Shaping a minibinder against a bacterial gamma carbonic anhydrase family protein

The target is a bacterial protein of the gamma carbonic anhydrase family, and the binder is a helical miniprotein of 77 residues.

Target sequence: MIIKSYKGKTPNIKDAAFIADNAVIIGDVTLKKGSSVWYGAVLRADDEKIIVGENSNIQDNCTVHCSPGYPAVIGNNVTVGHNALIHGCAIGNNCLIGMQATVMNGAKLGNNCLVGAGALVTENKAFDDNTLLMGVPAKAKATLDDNAAAQIAKNAQHYCEKAAEYKKEQAKPPAPKQI

Starting binder: SDDDFDVDEQKEQIEYIAENADDELLVELAKMLLDVADAGDDDLLEFLINAIKQIFANDDEEEAIRDALGLVQAFQN

The site spans strands carrying L132, M134 and K141, loops carrying Q59, L96, M99, L114 and A117, and a helical region that includes N147, Q151, N155 and Y159. The binder meets it with its third and fourth helices and its C-terminal residue. All structures and binding effects here are computed rather than measured, so they may be mistaken. Each variant is built on and compared with the template, the best design so far, which at first is the starting binder.

With E46M/D67E, the modelled interface deteriorates sharply. In the template, binder E46 only grazes target N147, while D67 lies against target M134 and forms a salt bridge with K141. The variant cannot be placed reliably on the target, so there are no new contacts to read. Glutamate keeps the charge but carries it farther out, which might spoil the fit, although either swap could be responsible.

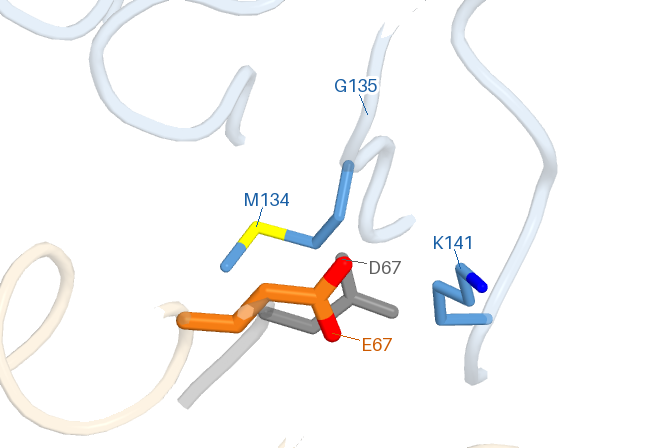
D67E beside target M134, G135 and K141, with the old side chain in gray, the new one in orange and target residues in blue. Dashes in these pictures mark polar contacts in a single prediction; the discussion ignores those that don't recur across predictions.

D59F/L71F makes predicted binding much weaker. Binder D59, in the loop between the two contacting helices, normally pairs with target K141, and L71, on helix 4, nestles against target L114 and M134. Again no dependable arrangement emerges. One phenylalanine removes a charge partner and the other puts a rigid ring in a leucine's place, and their effects cannot be separated.

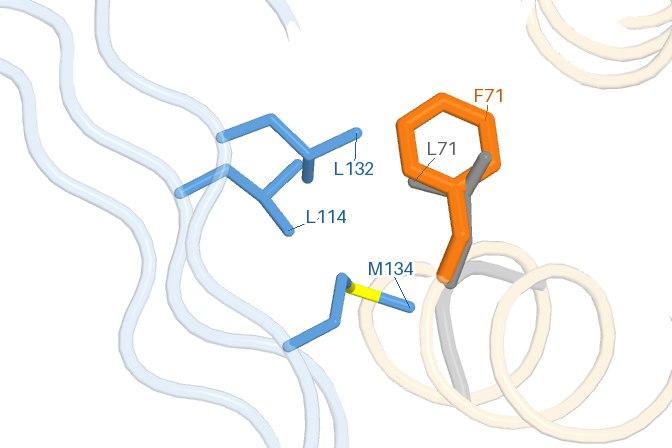
L71F with target L114, L132 and M134.

L71W on its own is predicted to destabilize the complex severely. The leucine's contacts with target L114 and M134 give way to an uncertain binding mode, and here a single swap is the cause. Tryptophan is also hydrophobic, so the likely trouble is size and shape, as it may have been for phenylalanine.

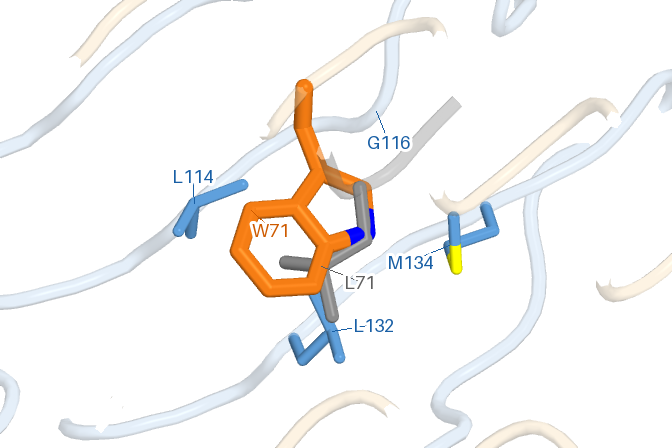
L71W with target L114, G116, L132 and M134.

Computed binding goes far down for D59W/E63K. Binder D59 and E63, the latter on helix 4, both form salt bridges with target K141, and without them the model finds no convincing way to dock the binder. Removing these acids and setting a positive charge near the lysine plausibly undoes the attraction there.

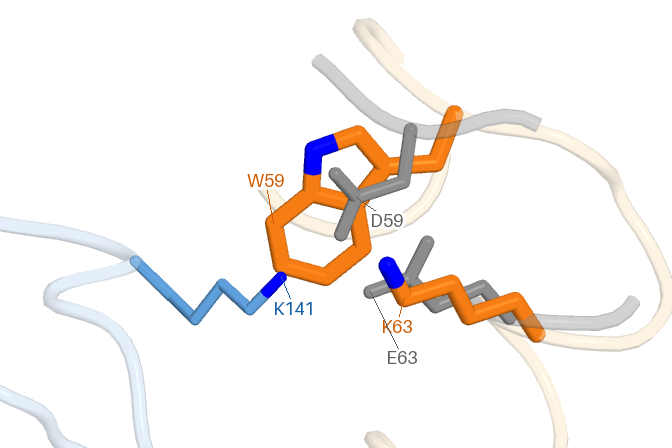
D59W/E63K with target K141.

For N58K/Q73R, predicted binding is stronger. Binder N58, on helix 3, hardly reaches target K141, whereas the longer K58 lies against it, presumably through its hydrocarbon stem, with nearby acids perhaps offsetting the like charges. On helix 4, R73 only brushes target M99 and A117, where Q73 sat closely. Binder Q54 also gains a hydrogen bond to the backbone of target T143. The gains along this strand may outweigh the looser contact at 73, though neither swap is tested alone. This variant becomes the template.

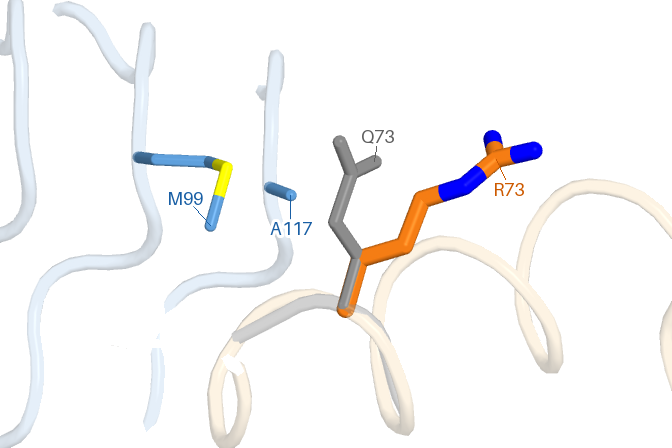
Q73R with target M99 and A117.

The swaps D59E/N77D leave the modelled interface far poorer. Binder E59 keeps the contact and salt bridge with target K141, although K58 loses its contact there and F47 picks up target L144. The larger change is at the C-terminus. Binder N77 hydrogen bonds to target Q59 and N155, rests against Q59 and Y159, and bonds to Y159 through its backbone, while D77 has only a hydrogen bond to Y159. Aspartate has asparagine's shape but its side chain cannot donate hydrogen bonds, which may explain the lost network.

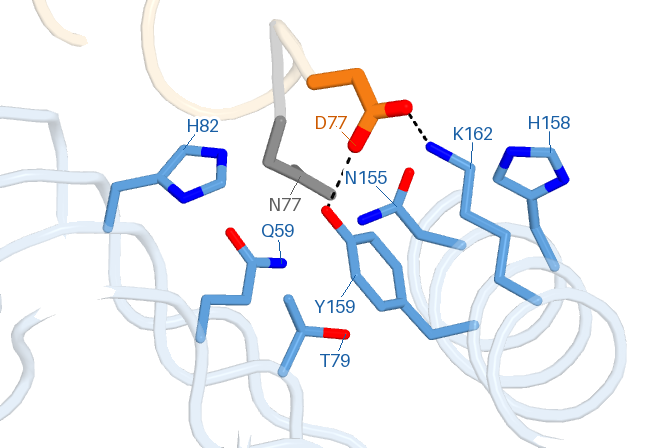
N77D with target Q59, H82, N155, Y159 and their neighbors.

D43G/F47L is predicted to stabilize the complex. Both positions are on binder helix 3. Residue 43 bonds to target N147 through its backbone, so glycine keeps that link. L47 still sits against target A148 and Q151 but no longer reaches L114 as phenylalanine did, and binder L44 loses its close packing with Q151. The contacts do not explain the gain, though smaller side chains may let the helix settle more comfortably. Both swaps join the template.

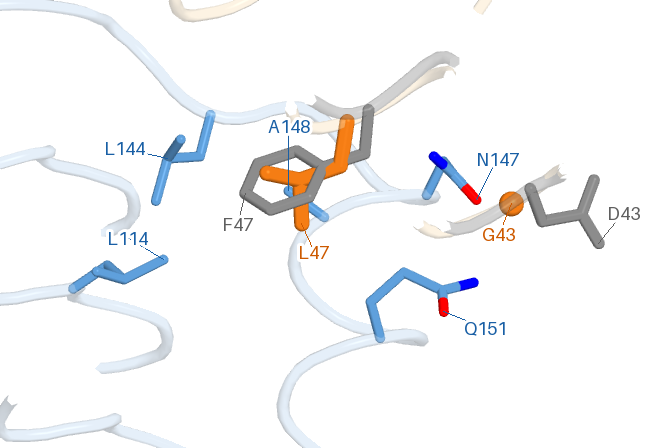
D43G/F47L with target L114, L144, N147, A148 and Q151.

Computed binding goes down with L44V/N77L. On helix 3, binder V44 makes a side-chain contact with target Q151 in place of the backbone hydrogen bond that L44 has in the template. L77 leans on target Q59 and L96 but gives up the hydrogen bonds to Q59, N155 and Y159. A new nonpolar contact seems poor compensation, although the valine may share the blame.

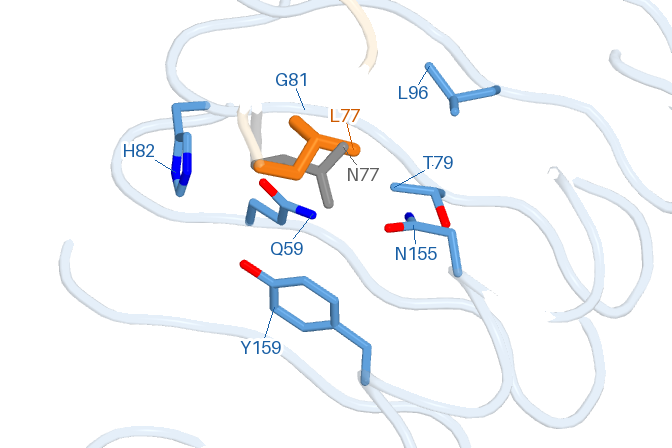
N77L with target Q59, L96, N155, Y159 and their neighbors.

S1K/N77L gives weaker predicted binding. The binder's N-terminal serine has no lasting contact, and lysine there only skims target D146 and N147. L77 again meets Q59 and L96, this time keeping the backbone bond to Y159, while binder F75 slips off target Q151. The loss of side-chain hydrogen bonds to Q59 and N155 is common to both leucine variants, which makes it the likelier cause.

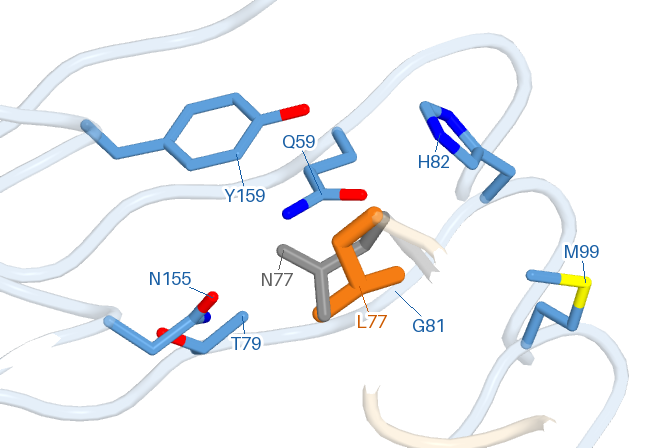
N77L with target Q59, M99, N155, Y159 and their neighbors.

The modelled interface deteriorates with N50L/N77Q. Binder position 50, on helix 3, stays at the fringe of target D145 with either side chain. Q77 keeps the backbone bond to Y159 but reaches elsewhere, touching target Q59, G81, G98 and M99 and bonding to the backbone of I97 and M99. It abandons the hydrogen bonds to Q59 and N155. The new contacts bring no net benefit in this pair, suggesting that the position of the amide matters as much as its presence.

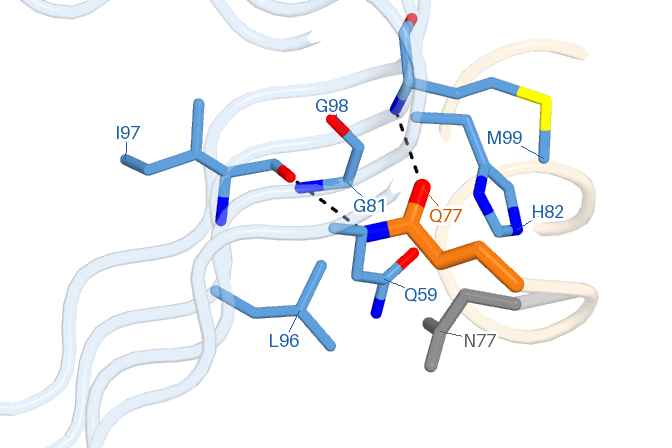
N77Q with target Q59, G81, I97, G98, M99 and their neighbors.

A74V alone is predicted to destabilize the complex. Binder A74, on helix 4, sits lightly over target L96, G98 and the stretch from L114 to A117. Valine presses against most of these, but binder F75 loses target Q151, and N77 loses both its contact and its hydrogen bond with Q59. What looks like room to fill is probably clearance that the end of the helix needs, and a branched side chain may wedge it out of position.

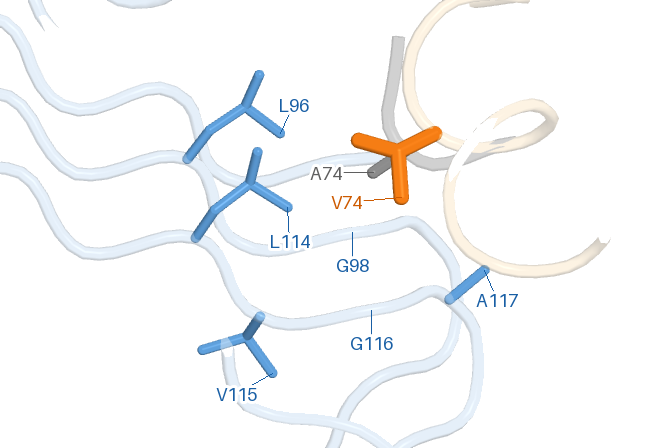
A74V with target L96, G98, L114, V115, G116 and A117.

Under E46K/L47K, computed binding falls steeply. Binder E46 is marginal to target N147, while L47 covers A148 and Q151, and the variant has no trustworthy placement. Lysine at 46 might be expected to suit the nearby target D145, but any benefit is hidden. Putting a charge at the hydrophobic contact made by 47 is the more obvious suspect, though it is not isolated.

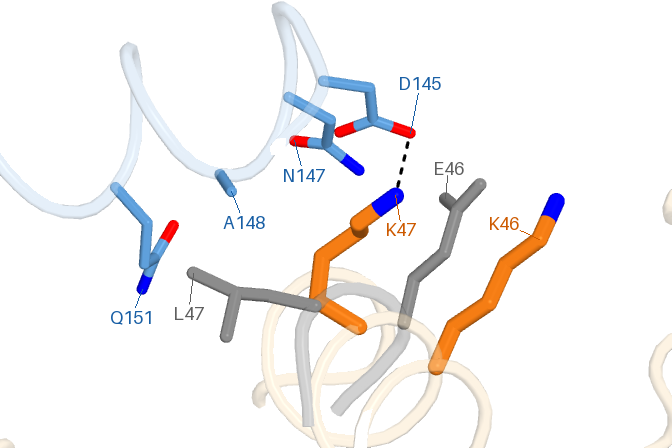
E46K/L47K with target D145, N147, A148 and Q151.

Predicted binding is far weaker for L71Q/N77E, and the binder's position again becomes uncertain. Glutamine brings a polar group to target L114 and M134, while glutamate replaces the amide that bonded to Q59 and N155 with a longer, charged group. Either could suffice. Together with the aromatic swaps, this suggests that binder position 71 needs both leucine's size and its nonpolar character.

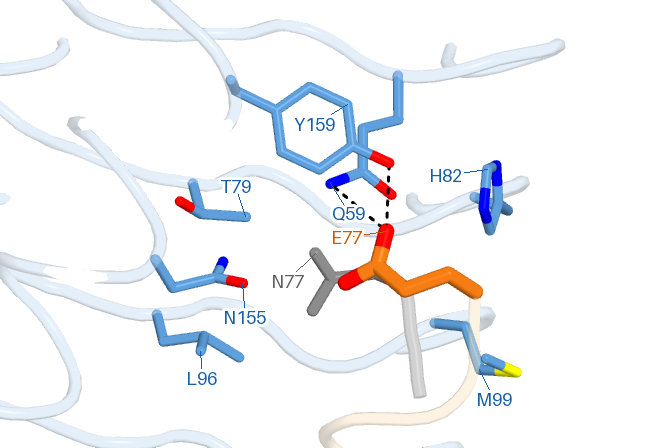
N77E with target Q59, N155, Y159 and their neighbors.

S1L/L47F sends computed binding down. Binder residue 1 stays clear of the target in both forms. The restored F47 adds target L114 and L144 to A148 and Q151, and binder L44 regains its packing with Q151, but Q54 loses its bond to the T143 backbone. The ring may gain local contact by shifting helix 3 at a cost farther along. That fits the earlier result with F47L, although both comparisons include a second swap.

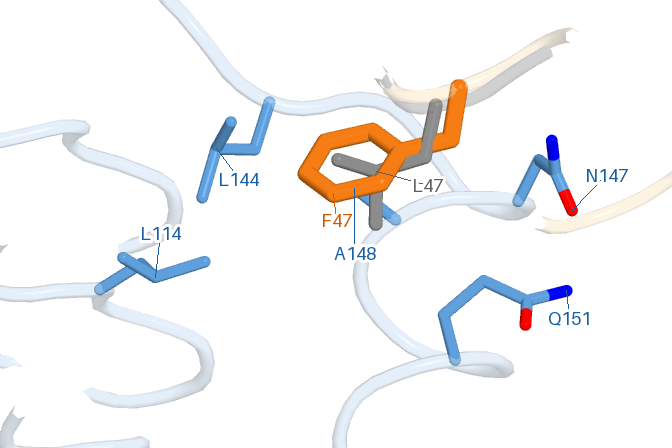
L47F with target L114, L144, N147, A148 and Q151.

With G70N, the modelled interface improves. Binder G70, on helix 4, forms a backbone-to-backbone hydrogen bond with target A117. Asparagine preserves it and adds a side chain that rests against A117. This single swap probably helps by adding contact without displacing anything, and it is carried forward.

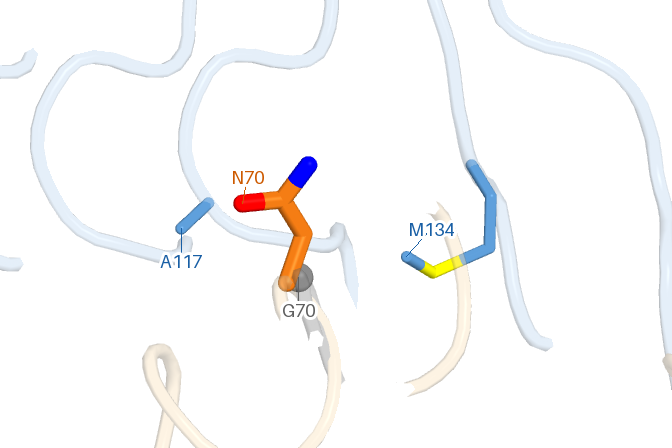
G70N with target A117 and M134.

The best design overall therefore carries D43G/F47L/N58K/G70N/Q73R. Its predicted binding is much stronger than that of the starting binder, and its interface is modelled with confidence.

Final binder: SDDDFDVDEQKEQIEYIAENADDELLVELAKMLLDVADAGDDGLLELLINAIKQIFAKDDEEEAIRDALNLVRAFQN

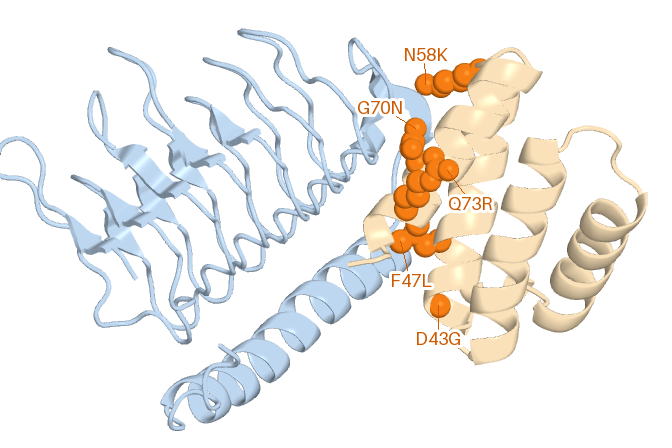
The whole final complex, with the target in pale blue, the binder in pale orange and side chains that differ from the start as orange spheres.

For this target, the predictions favor a hydrophobic center of well-matched size: binder L71 against target L114 and M134, F75 against L96, L114 and Q151, I55 against L132, and leucine at 47 against A148 and Q151. Beside it, they favor alanine over valine at binder position 74 and asparagine over glycine at 70, where the backbone bonds to target A117.

Polar contacts hold the edges in the model. Target K141 takes acids at binder positions 59, 63 and 67, with K58 alongside. Binder Q54 bonds to the T143 backbone, G43 bonds to N147, and D41 forms a salt bridge with K154. At 77, the predictions favor asparagine, whose short amide links target Q59 and N155 while its backbone reaches Y159; every replacement fares worse, though each comes with another swap. They argue against large rings at 71 and, more tentatively, against a polar group there, a ring or charge at 47, and removing the acids around K141. Above all, they disfavor added contact that pulls the existing hydrogen bonds apart.